Client: The target is arsenate-mycothiol transferase ArsC2 from an unclassified Candidatus Heimdallarchaeota organism.

Target sequence: MNKQQILFLCSHNSARSIMAEALTNHFLSDKFEAQSAGIEKTQVRSKTKIVLEELGINSSKLYSKHLNDFVQKEIDHVVTVCDFANEFCPTFPKAKNFHHWSFPDPSKFEGTDEEVENYYRKIRDEIKDKILSFGKNF

Starting minibinder: NQQERLERELARAIRNLARAIERYLRALREAEERGMTDDAREDIEIDRLAAESYLETLIRVIRRMQ

Computed backbone of the complex, before any changes:
């Protein structure tokens, strides 16, 4: 049985798309092989790692990638997780399906350190619910 | 045609790099005004890496035109 190949995209590949990759590989590894990338290759944010590790996910192998690493790959699903999605449609000629799942950028939330961390958990949980719901179709 | 496509790619790469440098410099200025917290350091590093990513793209476009 071949796993579905799924690629999650955002601008920085530092929070939301990293969460989507990690959560998919952790909870749906029987159905999907997930990767993530961004318009800009940066680094994984510390709070992204913290909230993923709370679920037992090892964050040490997560890293930021540039979307150009994937443009020529055969991908079953390309998923944009922020609002810049439309500019990427023509750059993935071998992708089979495109989806847009908009989530707020947790790195822009302002508050105390605890409030910001709680917001990262909220976004993590929203992404988790979305991938589990999506995965029921496979 | 391909020459026109490459010229548009060059212009876009220059604009994207310029915008990324402006964001990086703004992050530095904000940290100077508000203090160099751990969050400010991370924002600065993210913006620096984004500028480096756009610079790599610009270099690739220049090489394809040579």
């Amino acid at each position: 049985m071949n796993k579905q190949q799924i690629l999650f995209l955002c601008s920085h590949n530092s929070a939301r798309s990293i969460m989507a990759e990690a959560l998919t590989n952790h909870f749906l590894s029987d159905k999907f092989e997930a990767q993530s990338a961004g318009i800009e290759k940066t680094q994984v944010r510390s709070k992204t790692k913290i909230v993923l590790e709370e679920l037992g996910i090892n964050s040490s192998k997560l890293y930021s990638k540039h979307l150009n690493d994937f443009v020529q790959k055969e991908i079953d699903h390309v998923v944009t997780v922020c609002d810049f999605a439309n500019e990427f449609c023509p750059t993935f000629p071998k992708a089979k399906n495109f989806h847009h799942w908009s989530f707020p950028d947790p790195s822009k939330f302002e508050g105390t350190d605890e409030e910001v961390e709680n917001y990262y958990r909220k976004i993590r949980d929203e992404i988790k619910d979305k991938i589990l719901s999506f995965g029921k179709n496979f | 045609n391909q020459q026109e496509r490459l010229e548009r790619e060059l212009a876009r790469a220059i604009r994207n790099l310029a915008r990324a440098i402006e964001r990086y410099l703004r992050a530095l200025r904000e940290a100077e005004e508000r203090g160099m917290t751990d969050d400010a350091r991370e924002d600065i590093e993210i913006d620096r890496l984004a500028a480096e990513s756009y610079l790599e793209t610009l270099i690739r476009v220049i090489r394809r035109m040579q």

Consultant: All the structures and binding effects we discuss are computed predictions, not measurements.

Client: What does Ser53Asn do to the binder?

Consultant: This mutant ranks lower than the start, which remains our baseline. Ser53, on the binder's second helix, rests against target Glu40 and Lys41 and hydrogen-bonds to the Lys41 backbone. Asparagine keeps only the Glu40 contact, and binder Glu42 loses its salt bridge to target Arg45. The small hydroxyl seems to fit this loop better.

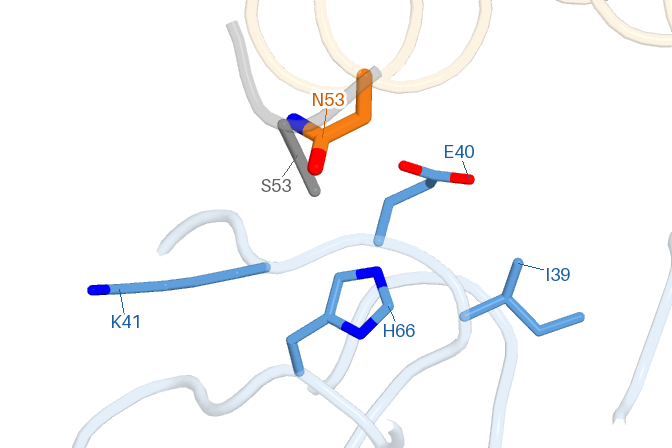
Ser53Asn is shown with the old side chain gray, the new one orange, and target Ile39, Glu40, Lys41 and His66 blue. Here and below, any dashes link polar atoms that lie close in one sampled model; the text follows the consensus of the predictions, so the two can differ.

Client: And Leu49Lys, one turn away?

Consultant: It scores far below the baseline. Leu49 lies against target Thr42 and Gln43, whereas the lysine mutant cannot be placed reliably on the target. A charge may be unwelcome there.

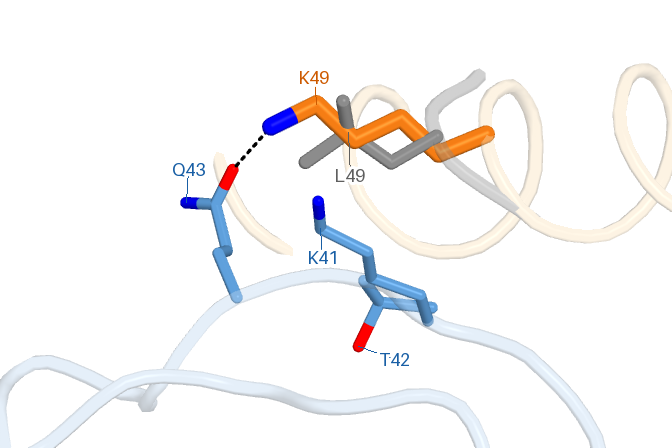
Leu49Lys appears beside target Lys41, Thr42 and Gln43.

Client: What about Leu49Ser?

Consultant: The predicted effect is again strongly negative, with no dependable binding mode. Since serine is uncharged, the shared problem is probably the loss of leucine's hydrophobic packing.

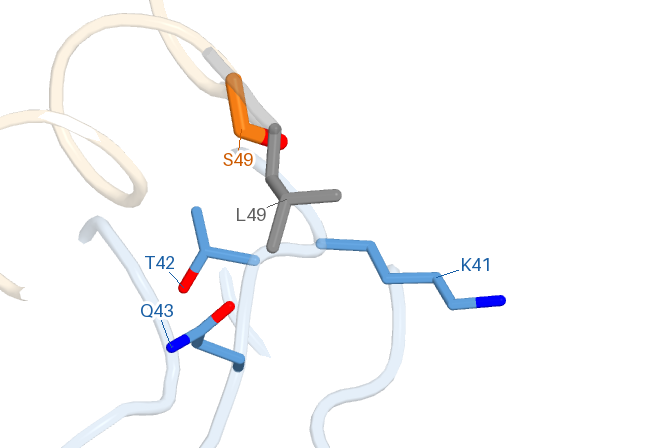
Leu49Ser is drawn with target Lys41, Thr42 and Gln43.

Client: How do Thr57Glu and Ile62Leu fare together?

Consultant: The pair is predicted to bind more tightly and becomes the baseline. Thr57 only grazes target His66, while the longer glutamate hydrogen-bonds to both His66 and Asn68. Binder Arg12 also settles against target Glu87. Position 62 makes no lasting contact either way, so Glu57 is the likelier contributor, though this mutant does not separate them.

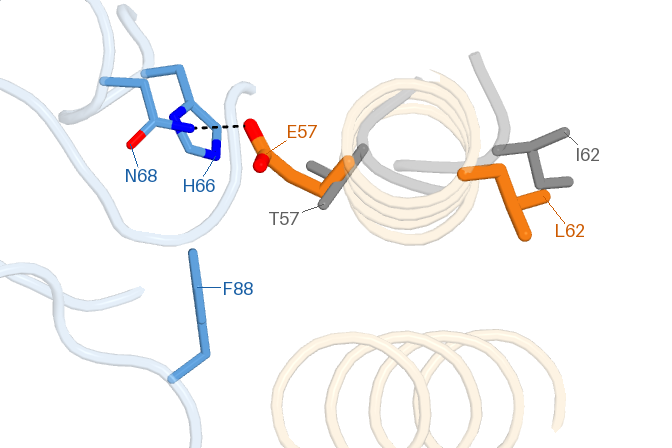
Thr57Glu and Ile62Leu are shown with target His66, Asn68 and Phe88.

Client: What happens with Ala50Lys and Ser53Trp?

Consultant: That mutant ranks far lower. Both original residues are small and tuck against target Glu40, and with the replacements no convincing complex forms. Crowding is a plausible cause.

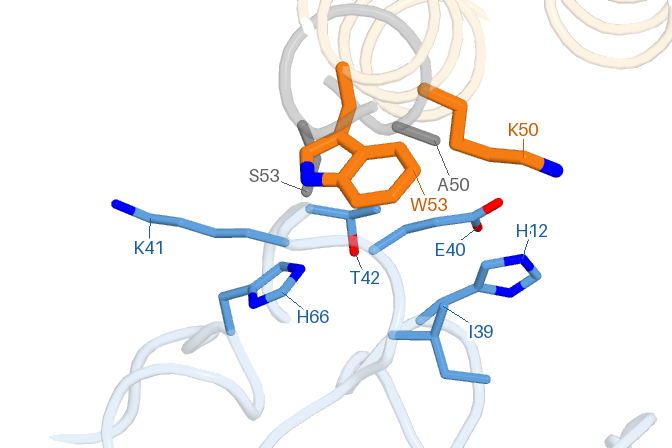
Ala50Lys and Ser53Trp appear with target His12, Ile39 to Thr42, and His66.

Client: And Ala50Met alone?

Consultant: It is expected to be a much weaker binder. Methionine touches target His12 and Ile39 instead of Glu40, and the salt bridges from binder Arg23 to target Glu40 and binder Glu42 to target Arg45 disappear. Even uncharged bulk here seems to disturb the surrounding interface.

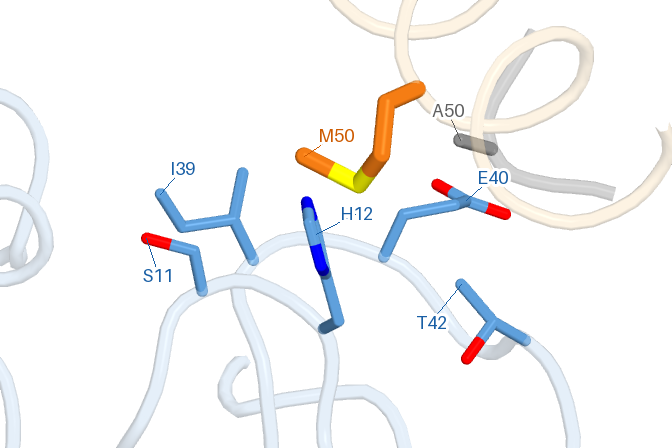
Ala50Met is drawn among target Ser11, His12, Ile39, Glu40 and Thr42.

Client: What of Arg23Glu, Glu42Arg and Ser53Asn?

Consultant: Together they score far below the baseline, leaving the binder's placement uncertain. The charge reversals would set like charges against target Glu40 and Arg45, where salt bridges stood. Repulsion is a reasonable guess, but Ser53Asn is already unfavorable alone.

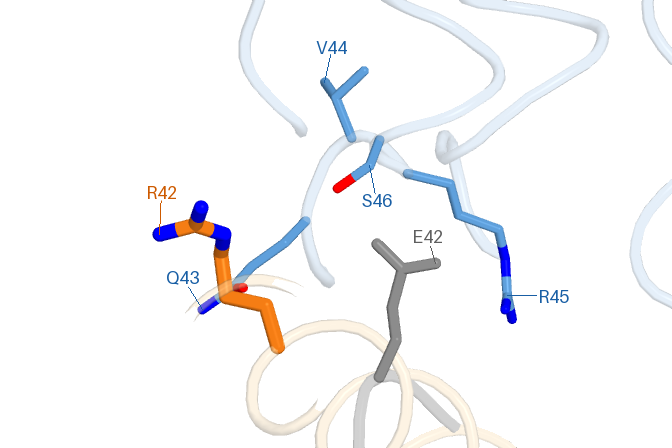
Glu42Arg is shown near target Gln43, Val44, Arg45 and Ser46.

Client: Does Gln2Arg change anything?

Consultant: It ranks about level and is not kept. At this end of the first helix, neither side chain holds a contact with the target.

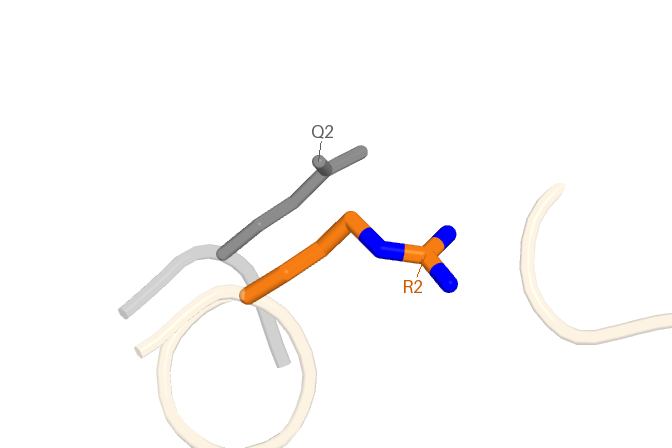
Gln2Arg is shown with no target residue near enough to draw.

Client: How about Arg12Gln with Arg23Gln?

Consultant: The mutant is predicted to bind much more weakly. Binder Arg12 hydrogen-bonds to the backbone of target Glu87, and Arg23 pairs with target Glu40, but neither shorter, neutral glutamine engages the target. Binder Tyr54 also loses its hydrogen bond to Glu40. Either replacement could be responsible.

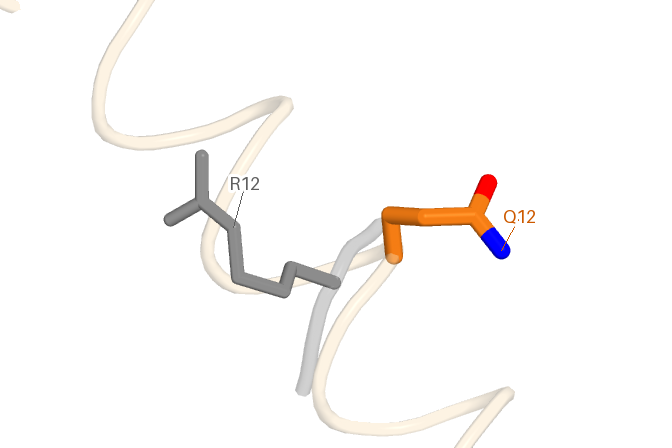
Arg12Gln is shown with the old binder overlaid on the new pose and no target residue in range.

Client: And Arg23His with Ser53Gln?

Consultant: The predicted effect is large and negative, and no reliable arrangement emerges. Histidine, shorter and mostly neutral, probably cannot maintain the salt bridge to target Glu40, while glutamine may be too long to copy serine's bond to the target Lys41 backbone.

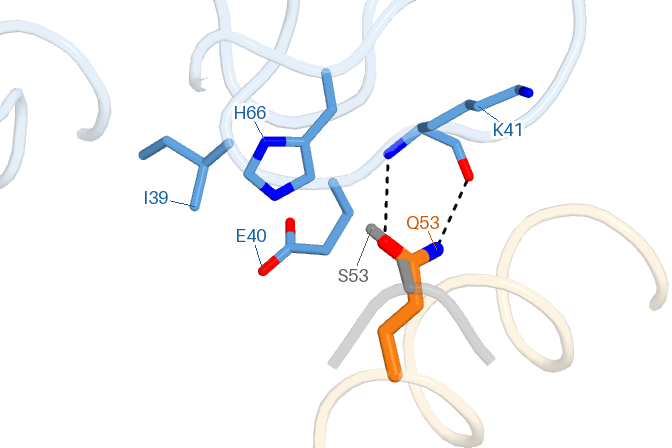
Ser53Gln appears beside target Ile39, Glu40, Lys41 and His66.

Client: What do Arg15Lys, Glu45Thr and Ile46Gln give?

Consultant: They score about the same as the baseline, which stays. Ile46 nestles against target Thr42, Gln43 and Arg45; glutamine keeps the Arg45 contact and hydrogen-bonds to Thr42 and the Gln43 backbone, perhaps offsetting the lost packing. Binder position 15 gives up its salt bridge to target Glu87, and position 45 stays marginal.

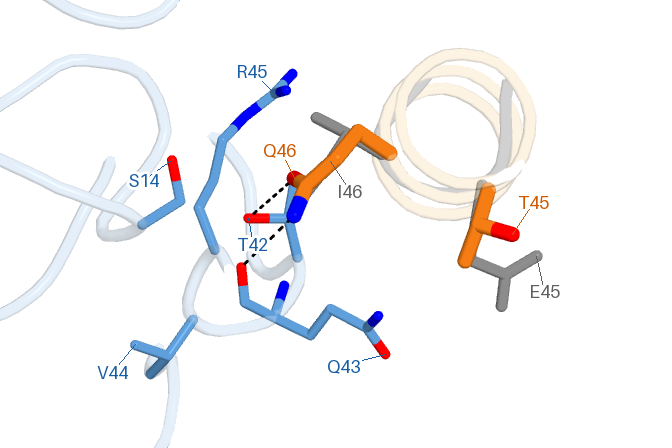
Ile46Gln and Glu45Thr are drawn with target Ser14 and Thr42 to Arg45.

Client: Suppose Ile46Gln comes with Ala50Val and Tyr54Gln?

Consultant: Then the design ranks much lower. The binder shifts, Gln46 now bonds to target His12 and Ser14, and binder Arg23 loses its salt bridge. Val50 and Gln54 still reach target Glu40, but the tyrosine ring's packing against target Ile39 and Glu40 is gone. As Gln46 is tolerated in the previous mutant, I suspect the added bulk at 50 or the missing ring.

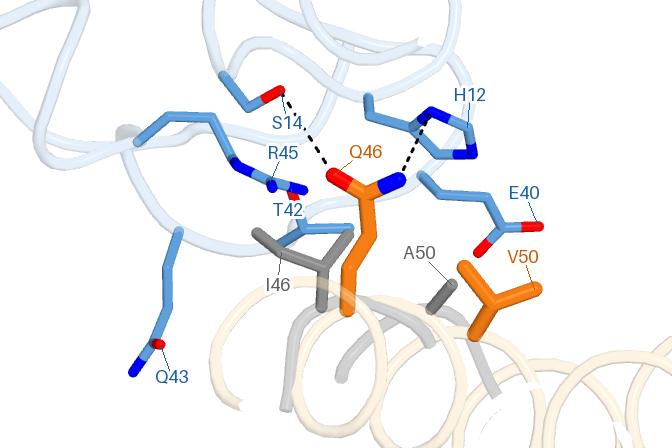
Ile46Gln and Ala50Val appear with target His12, Ser14, Glu40, Thr42, Gln43 and Arg45.

Client: What about Glu42Pro and Glu45Val?

Consultant: This is expected to be a far weaker binder, with no trustworthy docking position. Binder Glu42 pairs with target Arg45 and hydrogen-bonds to the side chain and backbone of target Ser46. Proline can do neither and may distort the helix. That seems more serious than replacing Glu45, which only brushes target Gln43.

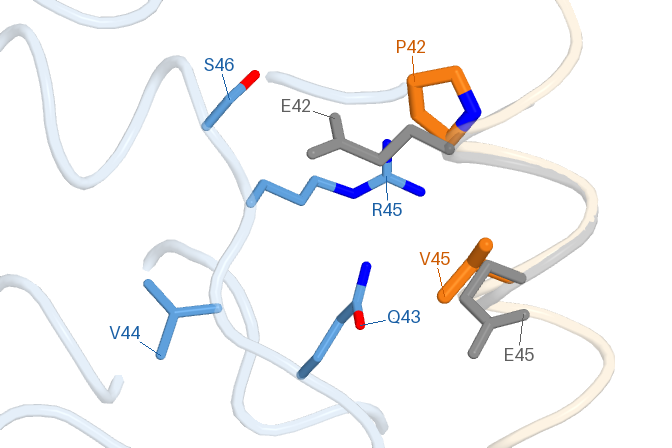
Glu42Pro and Glu45Val are overlaid on the earlier pose beside target Gln43 to Ser46.

Client: And Tyr54Trp?

Consultant: It scores above the baseline and is carried forward. Tryptophan preserves the packing against target Ile39 and Glu40 and the hydrogen bond to Glu40, and also reaches target Phe88. The larger ring's hydrophobic contact probably explains the gain, even though binder Arg12 stops leaning on target Glu87.

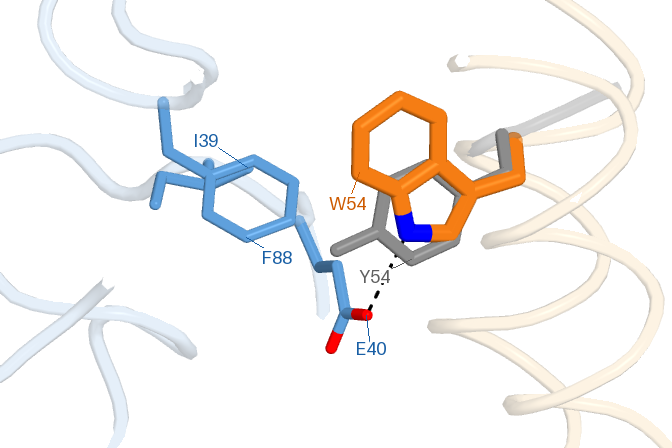
Tyr54Trp is shown with target Ile39, Glu40 and Phe88.

Client: How do Asp39Glu, Leu49Phe and Trp54Arg compare?

Consultant: Their predicted effect is strongly negative. Arg54 makes only a backbone hydrogen bond with target Glu40, losing all of tryptophan's packing. Binder Glu39 loses aspartate's salt bridge to target Lys47 yet stays near the like-charged target Asp113. Phe49 retains leucine's partners, making it the least obvious culprit.

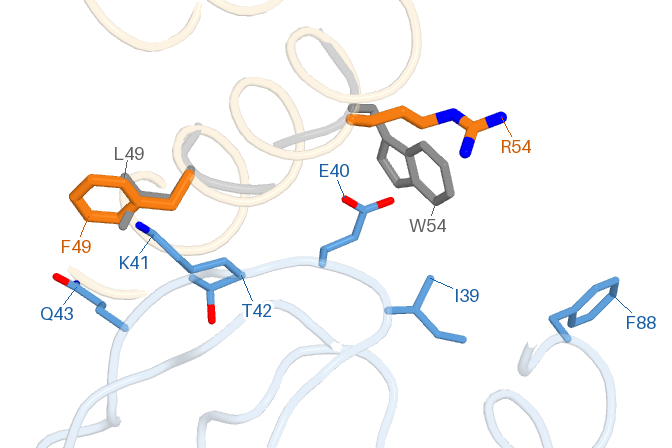
Leu49Phe and Trp54Arg appear with target Ile39 to Gln43 and Phe88.

Client: What about Arg15His, Leu49Gln and Ser53Tyr?

Consultant: They are predicted to bind far more weakly. Tyr53 abandons target Glu40 and Lys41 for His66, and binder Glu57 loses its bond to target Asn68. Gln49 trades packing against target Gln43 for a hydrogen bond, while His15 drops a faint contact with target Glu87. The new polar contacts apparently do not compensate.

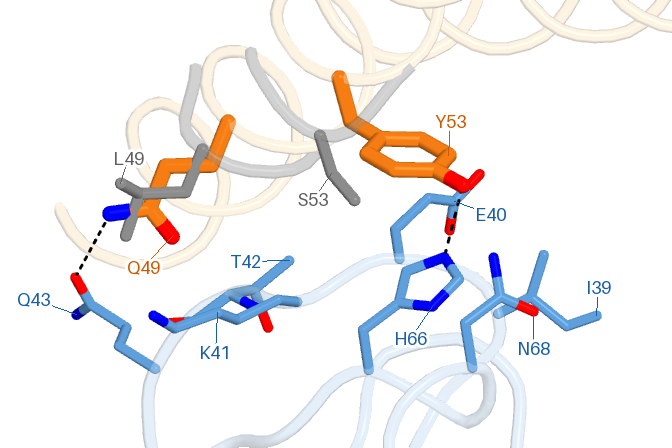
Ser53Tyr and Leu49Gln are drawn with target Ile39 to Gln43, His66 and Asn68.

Client: And Asn16Gly, Asp47Glu and Ala51Val?

Consultant: This mutant ranks higher and becomes the baseline. Glu47 hydrogen-bonds to target His12, which the shorter aspartate does not engage. Gly16 largely gives up asparagine's contact with target Phe88, but binder Arg19 now lies against that ring. Binder Arg34 gains a salt bridge to target Glu110, and Ile46 meets target His12. Position 51 stays off the interface, and no single replacement can take the credit.

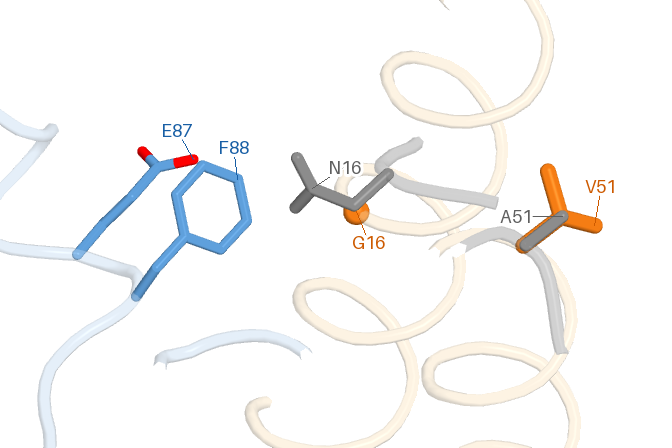
Asn16Gly and Ala51Val are shown with target Glu87 and Phe88.

Client: What if Trp54Tyr and Glu57Thr restore the original residues?

Consultant: The result scores below the baseline, so both reversions are dropped. Tyrosine touches only target Glu40, without Ile39, Phe88 or the hydrogen bond, and threonine loses the bond to target Asn68. This agrees with the earlier gains.

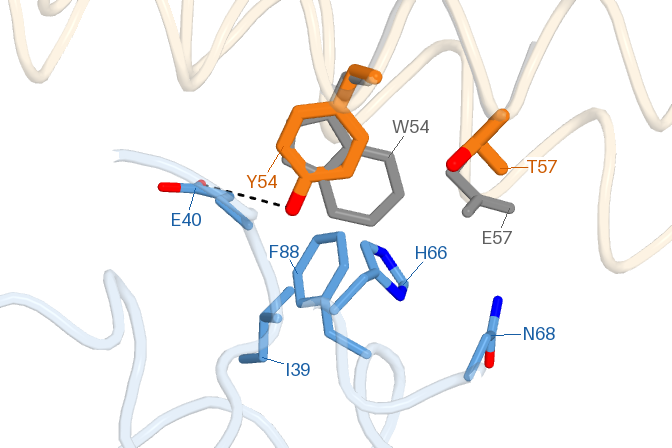
Trp54Tyr and Glu57Thr appear with target Ile39, Glu40, His66, Asn68 and Phe88.

Client: How does Arg15Asn with Arg19Trp do?

Consultant: The predicted effect is about neutral, and the baseline stands. Trp19 covers target Phe88 as arginine does, while Asn15 only skims it and loses the salt bridge to target Glu87. That bridge again looks dispensable.

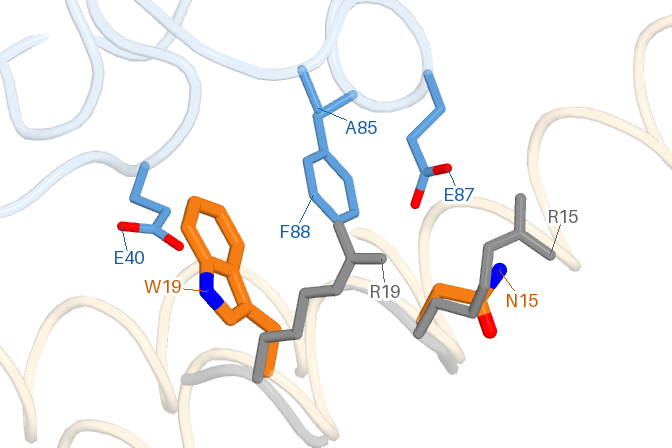
Arg19Trp and Arg15Asn are drawn with target Glu40, Ala85, Glu87 and Phe88.

Client: Which design is best overall?

Consultant: The one carrying Asn16Gly, Asp47Glu, Ala51Val, Tyr54Trp, Thr57Glu and Ile62Leu. It ranks far higher than the start, with a confidently predicted interface.

Its sequence: NQQERLERELARAIRGLARAIERYLRALREAEERGMTDDAREDIEIERLAVESWLEELIRVLRRMQ

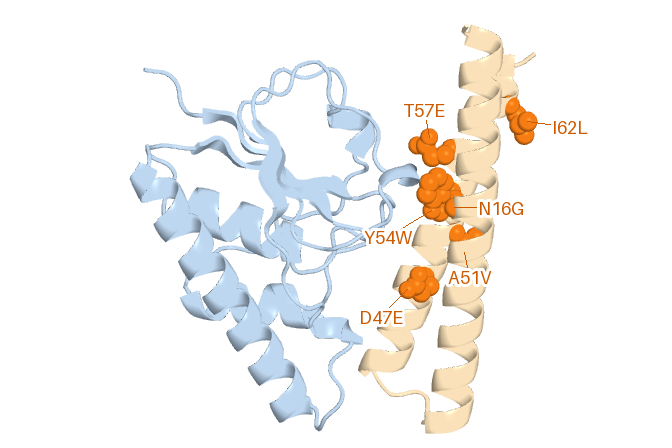
The final complex shows the target in pale blue, the binder in pale orange, and side chains that differ from the start as orange spheres.

Client: So what does this target want from a binder?

Consultant: The predictions favor a helix fitted closely along the target loop from Ile39 to Arg45. On the binder, that means hydrophobic leucine at 49, small alanine at 50, serine at 53 to bond with the loop's backbone, and tryptophan at 54 to reach target Phe88.

Around that core, they favor binder Arg23 opposite target Glu40 and binder Glu42 against target Arg45 and Ser46, plus glutamates at 47 and 57 reaching target His12 and Asn68, though this evidence comes from combined replacements. Binder positions 2, 15, 19 and 45 look tolerant, and 46 can take glutamine in some settings.

They disfavor bulk at 50 or 53, polar residues at 49, losing the ring at 54, proline at 42, and removing or reversing the charges at 23 and 42.